User: The target is an Hda lid domain-containing protein from Rickettsiales, possibly a single domain of it. Where does my nanobody sit on it?

Target sequence: MQQTTFPIEAKKIAAYNHEEYIVSSSNNTSYNRIMNWPQNWGVKPYEKSLLLTGSKSSGKTYLATIWAKLAIAKFITKETELTTATINNNQAFILEDIDKDIDEQQILHYFNILHENQKYLLITSCRNLQIKLPDLSSRLNSINKLSINMPDDELVKMLIFKLFSNYSIVVSPEIINYLLMVIPREFDKIIEYIECINKYALENKRKVTIPLVKEALSLLV

Starting nanobody: QVQLQESGGGLVQAGGSLRLSCTTSGLTSSILRGSWFRQAPGEEREFVGAINLRNGITDYADSVKGRFTISRDNAKNTFYLQMNSLKTEDTAVYYCAAVGLQLGVLGYLELYWGQGTQVTVSS

Predicted structure:
């Protein structure tokens, strides 16, 4: 197999077997919850609701996007009307970033309607969300909560190995350790950086070495 | 590229049964979840039910719970909608949909739709 970059539309052909998903302490529980949905999504009394918390750099939006595609979920914005038709036509809903520009009464309203209609709900927020409205605080404290951490070193190393292997590129531990030091600890960014390195190596007909990696990454700024 | 093909639609008397099939094809995808939707004339598309193809867990709209069952045959790349105790209000075009992992990478899922199959329930 060649040490080459795939074209943009073909970059998704390098298979990453989801059944060999990368496991670490930082993502195992949250990843399995997403991929096994609707199995054990929430806990009584809100068995269909899940609160995903994490820092800004944790990749919580990335996991929410994965679930949105998996569940064909409808994102709720401030302009969203939860009409009977909207509720009946959709099984799954997302309230993303409820810690930003928060309208607690509106969030409580959405939660109650979706719960009453037995719909799946994913809520995302920062870890230390402060809620003033007692009814909303009670709801959020009663739903299943999962925290996502930034990828740990073991997860990042395994992801880098997997991504390069999918491009049929063999990299030394030295290159992996360098990348670990310089790549942002965000799931989507790690993928982007490795794809950039692959593309650069192909375009320049060069093997992946530390000098090549430094050149490729300088183009990302 | 993934393609979905529905079959099994038709005309049936109220109280009867039909079995719809959704066969998936494509060399580059792993299908993770299969879903059924329906659309009556003048209405928006309505969720009917779904199956997680990794673990077999199903979920249904309240309007069909207890009457419809979704199952899978992973060897045939097919999932099914068994419709029992059909009512005239079940008359619609039924669509299958599937979410597949296009490259095996966590963050790349694609949504695919079938062309639809008519189900007509007569009194």
């Amino acid at each position: 197999m060649q040490q080459t970059t795939f074209p943009i539309e073909a970059k998704k052909i390098a298979a990453y077997n989801h059944e060999e998903y990368i496991v670490s302490s930082s993502n195992n529980t949250s990843y399995n919850r997403i991929m096994n949905w609707p199995q054990n999504w929430g806990v009584k009394p809100y068995e269909k609701s899940l609160l995903l918390t994490g820092s800004k750099s944790s990749g919580k939006t990335y996991l929410a996007t994965i679930w949105a595609k998996l569940a064909i979920a409808k994102f709720i914005t401030k302009e969203t009307e939860l009409t009977t038709a909207t509720i009946n036509n959709n099984q799954a809903f997302i309230l993303e970033d409820i810690d930003k520009d928060i309208d607690e009464q509106q969030i409580l309203h959405y939660f109650n309607i979706l719960h009453e209609n037995q719909k799946y709900l994913l809520i995302t927020s920062c870890r230390n969300l402060q809620i003033k409205l007692p009814d909303l605080s009670s709801r959020l404290n009663s739903i299943n909560k999962l925290s996502i951490n930034m990828p740990d070193d073991e997860l990042v190393k395994m992801l880098i190995f997997k991504l390069f292997s999918n491009y049929s590129i063999v990299v030394s531990p030295e290159i992996i350790n360098y990348l670990l030091m310089v790549i942002p600890r965000e799931f989507d960014k790690i993928i982007e950086y490795i794809e950039c390195i692959n593309k650069y190596a192909l375009e320049n007909k060069r093997k992946v070495t530390i000098p090549l990696v430094k050149e490729a990454l300088s183009l990302l700024v | 590229q993934v393609q979905l093909q529905e079959s099994g639609g038709g005309l049936v008397q109220a109280g009867g049964s039909l079995r719809l099939s959704c066969t998936t094809s494509g060399l580059t995808s792993s299908i993770l979840r299969g879903s059924w939707f329906r659309q009556a004339p003048g209405e928006e598309r309505e969720f009917v039910g779904a199956i997680n193809l990794r673990n077999g867990i199903t979920d249904y709209a309240d309007s069909v719970k207890g009457r419809f069952t979704i199952s899978r045959d992973n060897a045939k790349n097919t999932f099914y909608l068994q419709m029992n105790s059909l009512k005239t209000e079940d008359t619609a075009v039924y669509y299958c949909a599937a979410v597949g992992l296009q490259l095996g990478v966590l963050g790349y899922l694609e949504l695919y739709w079938g062309q639809g199959t008519q189900v007509t329930v007569s009194s």

Advisor: The site spans helices and loops, including target M35, W37, Y62, I66, K69, L70 and I72. All structures and outcomes here are computed predictions, not assay measurements. Numbering runs sequentially along each chain, rather than by an antibody scheme.

User: What does R54E+V99W+L103W do to the nanobody?

Advisor: The predicted effect is strongly negative against the start. Binder R54 originally rests on target M35, and binder V99 on target K69 and L70, while binder L103 has no stable partner. The variant cannot be placed reliably. Tryptophan may crowd position 99, but the substitutions cannot be judged separately.

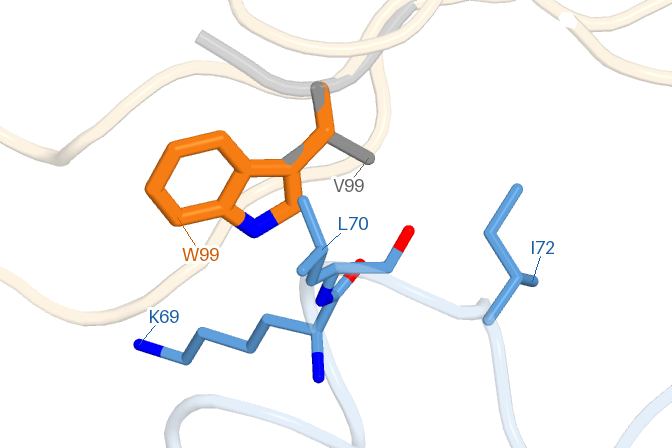
V99W overlaid on the earlier pose, with the old side chain gray, the new one orange and target K69, L70 and I72 blue. Only one of the repeated predictions is pictured each time, with dashes for its possible hydrogen bonds; a bond that most other predictions lack is treated as absent in the text.

User: And R33Q+G34M+G107P?

Advisor: It is a far poorer predicted binder than the start, with no dependable pose. Beforehand, binder R33 lies against target W37 and L70 and hydrogen-bonds to Q91, the backbone of binder G107 bonds to target Y62, and binder G34 makes no lasting contact. Glutamine may lack arginine's reach, though its role is not isolated.

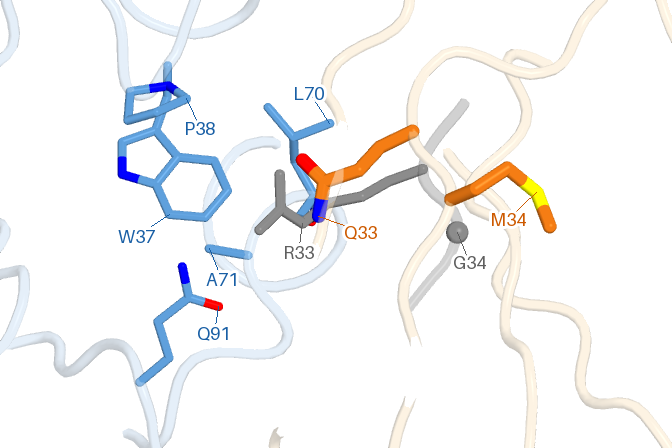
R33Q+G34M with target W37, L70 and Q91.

User: What about L111I?

Advisor: The modelled interaction gets much stronger, making this the best design so far. Both side chains at this CDR3 position touch target I72, but binder V99 now reaches I72 too. Isoleucine branches nearer the backbone, which may let this hydrophobic cluster fit more closely. L111I is carried forward.

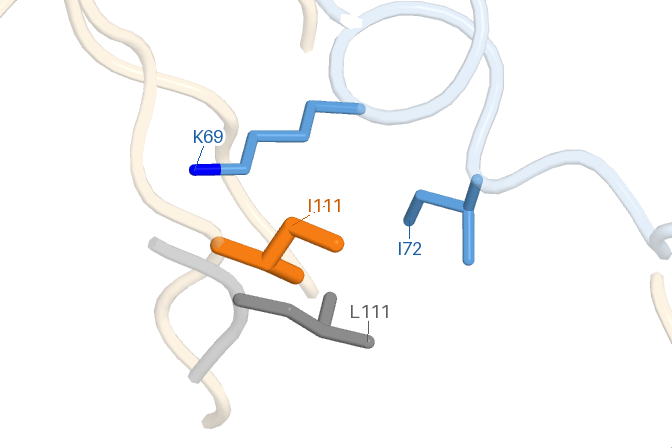
L111I beside target K69 and I72.

User: How does adding R54T fare?

Advisor: Its predicted effect is large and negative. Binder R54, in CDR2, lies against target M35; with threonine, no trustworthy pose emerges. Arginine's long aliphatic stem probably covers methionine in a way that short threonine cannot.

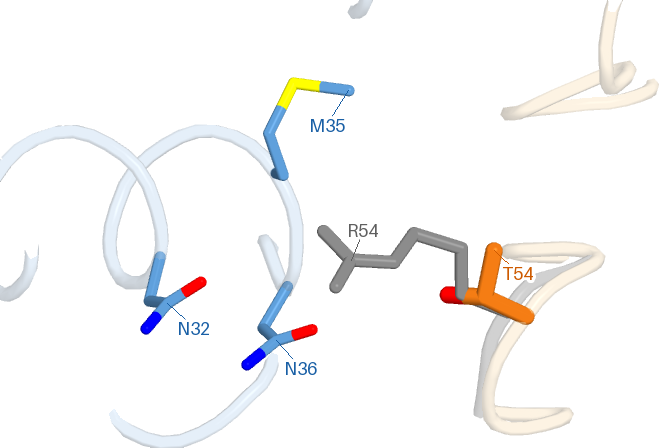
R54T overlaid on the earlier pose, near target N32, M35 and N36.

User: What happens with N55Y+G104L+L109V?

Advisor: The modelled interaction gets much weaker than in the best design so far, and the placement becomes uncertain. Binder N55 otherwise hydrogen-bonds to target Q39 and the N36 backbone. Binder L109 covers target I66, K69 and L70, its backbone bonding to K69, while binder G104 has no regular partner. Losing the amide or shortening the leucine could each be costly.

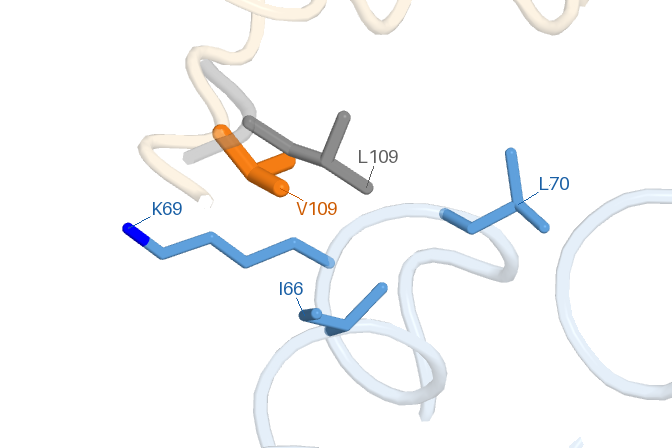
L109V overlaid on the earlier pose, facing target I66, K69 and L70.

User: And V105I?

Advisor: The predicted effect is neutral, so valine stays. Binder V105 sits against target L159 and K162, whereas isoleucine only grazes target M158 in a shifted pose. The contacts do not explain why this costs so little.

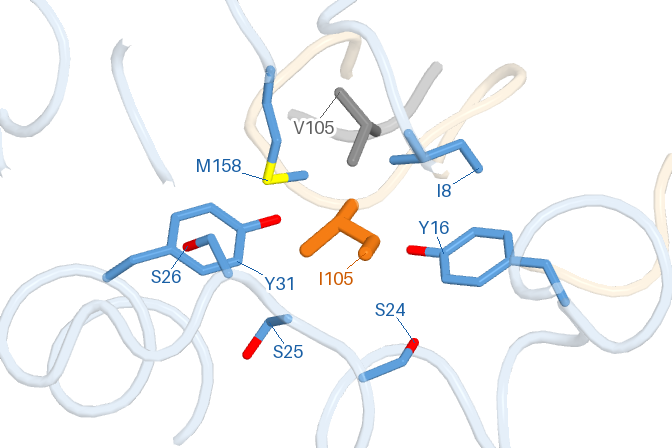
V105I with the old binder overlaid on the new pose, near target Y16, Y31 and M158.

User: How does a step with R33K+Q102F+G107P go?

Advisor: It gives a much poorer predicted binder that has no reliable placement. Binder Q102 has no steady contact to lose, but binder R33 engages target W37, L70 and Q91, and binder G107 bonds to target Y62. Lysine keeps the charge without arginine's flat guanidinium group, which might matter, though the other substitutions confound that reading.

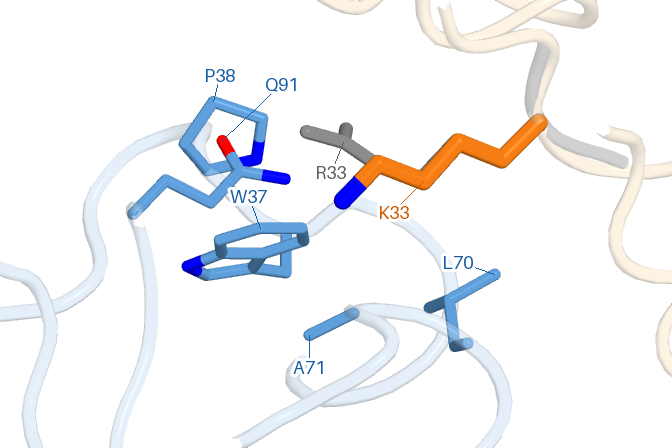
R33K overlaid on the earlier pose, among target W37, L70 and Q91.

User: What about L103W+E110L+I111K?

Advisor: The predicted effect is strongly negative. In the best design so far, binder L103 and E110 merely brush target K11 and K69, respectively, while binder I111 rests on target I72. The variant's pose is unresolved. Lysine plausibly suits neither hydrophobic I72 nor positively charged K69.

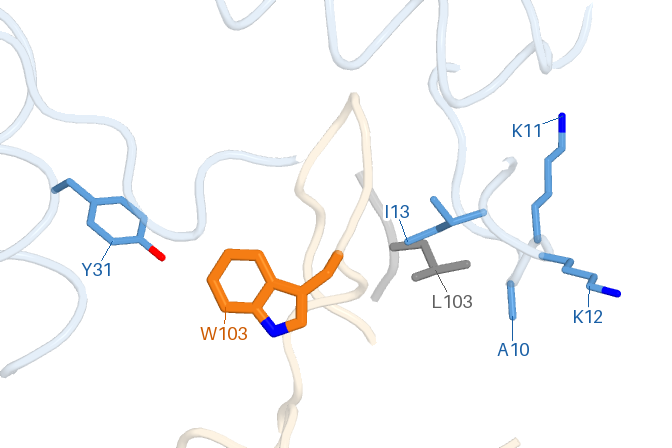
L103W overlaid on the earlier pose, near target K11, I13 and Y31.

User: And L103P+E110D+I111N, at the same positions?

Advisor: The modelled interaction again gets far weaker. Binder P103 and D110 make no lasting contact, and N111 leaves target I72 to skim target K69. The pose moves, separating binder E46 and F47 from target N89, and binder I57 from target Q39. Losing the nonpolar anchor at 111 may contribute to this wider loosening.

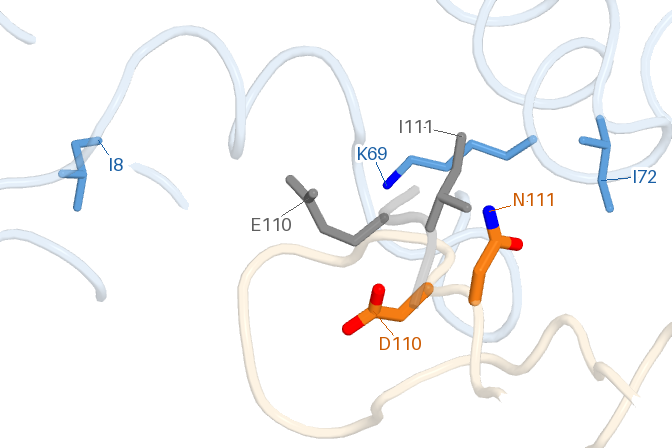
E110D+I111N with target I8, K69 and I72.

User: What does V99T+L106Y+G107A do?

Advisor: It makes a far poorer predicted binder, without a credible pose. Binder V99 otherwise touches target K69, L70 and I72, binder L106 meets target L159 and I191, and the backbones of binder L106 and G107 both bond to target Y62. Polarity at 99 or added bulk in the loop could disturb this fit.

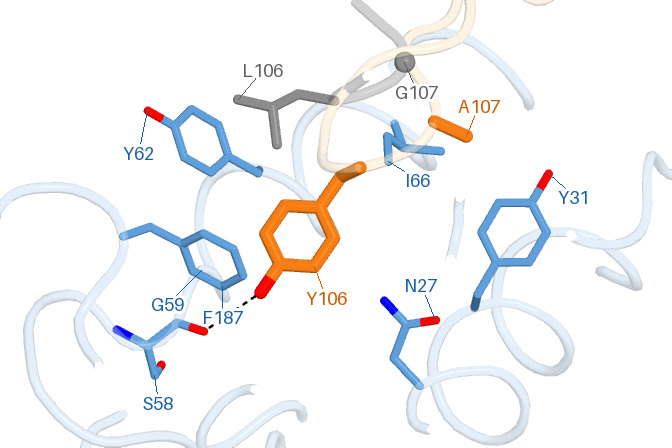
L106Y+G107A near target Y31, Y62, I66 and F187.

User: How about L32G+R54G+D59Q?

Advisor: This step has a large negative predicted effect and leaves the pose in doubt. Binder L32 and R54 both lean on target M35, while binder D59 lightly touches target Q91 and Y120. Glycines remove both side chains from the methionine and may also loosen the loops.

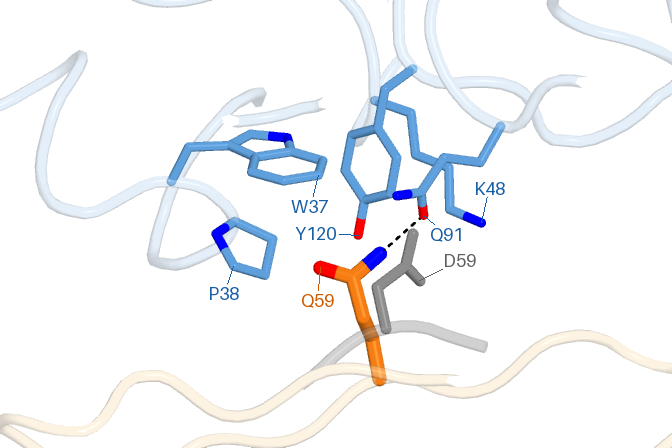
D59Q near target K48, Q91 and Y120.

User: And L32Y alone?

Advisor: The modelled interaction gets much weaker. Binder L32, in CDR1, contacts target M35, and the tyrosine variant has no convincing placement. Its larger, rigid ring and hydroxyl presumably fit poorly where leucine sits.

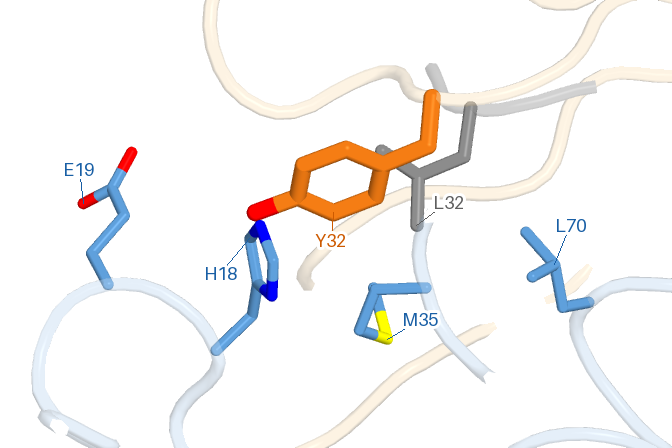
L32Y beside target H18, M35 and L70.

User: What does I111D do?

Advisor: It is a much poorer predicted binder, so L111I remains the only retained substitution. Binder I111 packs against target I72, but aspartate yields no dependable pose. A short, charged group is likely a bad match for that nonpolar surface, consistent with the combinations containing lysine or asparagine here.

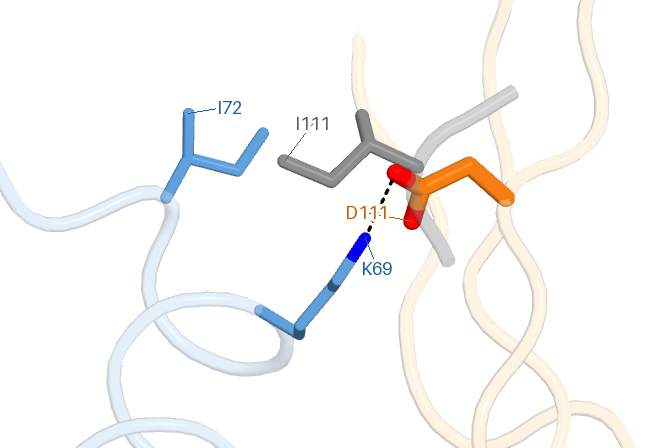
I111D beside target K69 and I72.

User: What about G100A+Q102P+G107P?

Advisor: The predicted effect is positive, and all three enter the best design so far. Binder positions 100 and 102 have no steady contact before or after. As the pose shifts, binder 107 trades its backbone bond to target Y62 for packing against target F187. Replacing glycines may stiffen CDR3 usefully, though no substitution is isolated. G107P also appears in two unfavorable combinations, so its companions seem to matter.

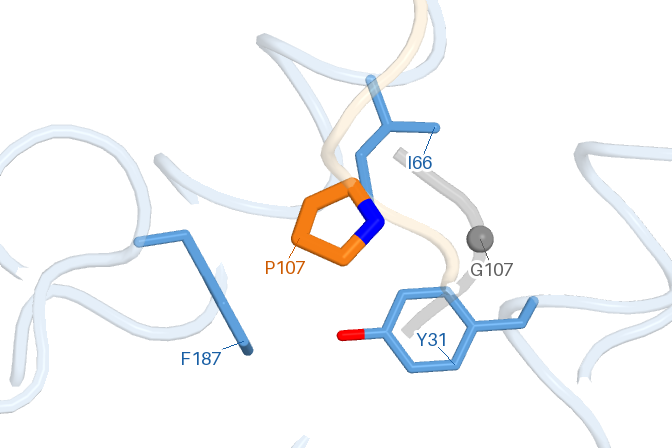
G107P with the old binder overlaid on the new pose, near target Y31, I66 and F187.

User: And P102Q, restoring the glutamine?

Advisor: That gives a better predicted binder, now the best design so far. Binder 102 still has no stable partner, but the pose adjusts: binder V105, L106 and P107 gain packing against target L163, Y62 and Y21, respectively. Binder N52 loses its bond to the target W37 backbone, and binder I57 leaves target P38. Removing this proline may free CDR3 to settle, and the previous gain probably comes from G100A, G107P or both.

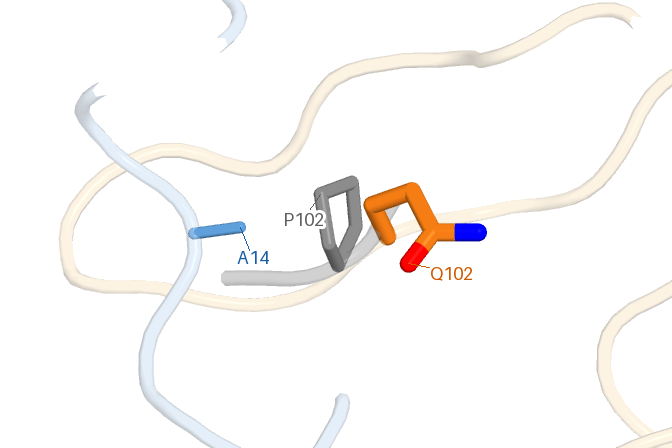
P102Q near target A14.

User: How does D59R fare?

Advisor: The modelled interaction gets far weaker, with no reliable pose. Binder D59, in CDR2, only grazes target Q91 and Y120, so its contacts hardly explain the size of the loss. Extra bulk or repulsion from nearby target K48 could be responsible.

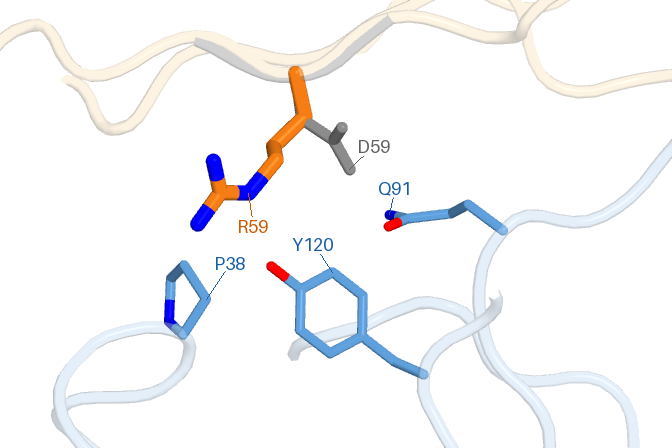
D59R overlaid on the earlier pose, near target P38, Q91 and Y120.

User: And V105L?

Advisor: Predicted binding is essentially unchanged, so it is not kept. Leucine retains binder V105's contacts with target K162 and L163 and adds target L159 and I191. Touching more residues does not necessarily improve a design.

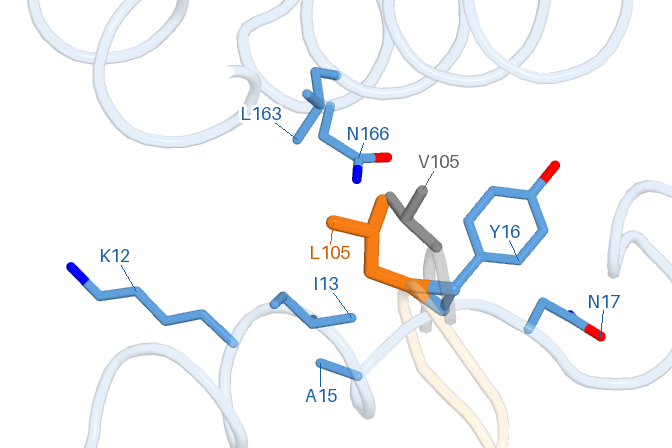
V105L near target Y16, L163 and N166.

User: Which design is best overall?

Advisor: The one carrying G100A+G107P+L111I, a far better predicted binder than the start, with a confidently modelled interface.

Its sequence: QVQLQESGGGLVQAGGSLRLSCTTSGLTSSILRGSWFRQAPGEEREFVGAINLRNGITDYADSVKGRFTISRDNAKNTFYLQMNSLKTEDTAVYYCAAVALQLGVLPYLEIYWGQGTQVTVSS

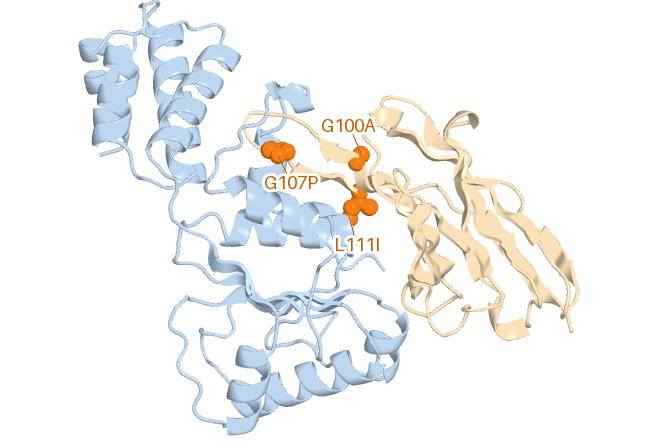
The whole final complex, target pale blue and binder pale orange, with G100A+G107P+L111I as orange spheres.

User: What does this target want from a binder?

Advisor: The predictions favor a largely hydrophobic CDR3. Binder V99, L109 and I111 cover the target patch of I66, K69, L70 and I72, with isoleucine clearly preferred at 111. Binder L106 and P107 meet target tyrosines, binder 105 accepts valine, isoleucine or leucine, and binder E110 forms a salt bridge with target K69.

Outside CDR3, the long side chain of binder R33 spans target W37 and L70. In the binder framework, aromatic F37 meets target I72, while E46 and F47 hold target N89.

The predictions disfavor aspartate, and probably other polar residues, at binder 111, along with tyrosine at 32, threonine at 54, arginine at 59 and proline at 102. Replacing binder R33, V99 or L109 also looks risky, though that evidence comes only from combined substitutions.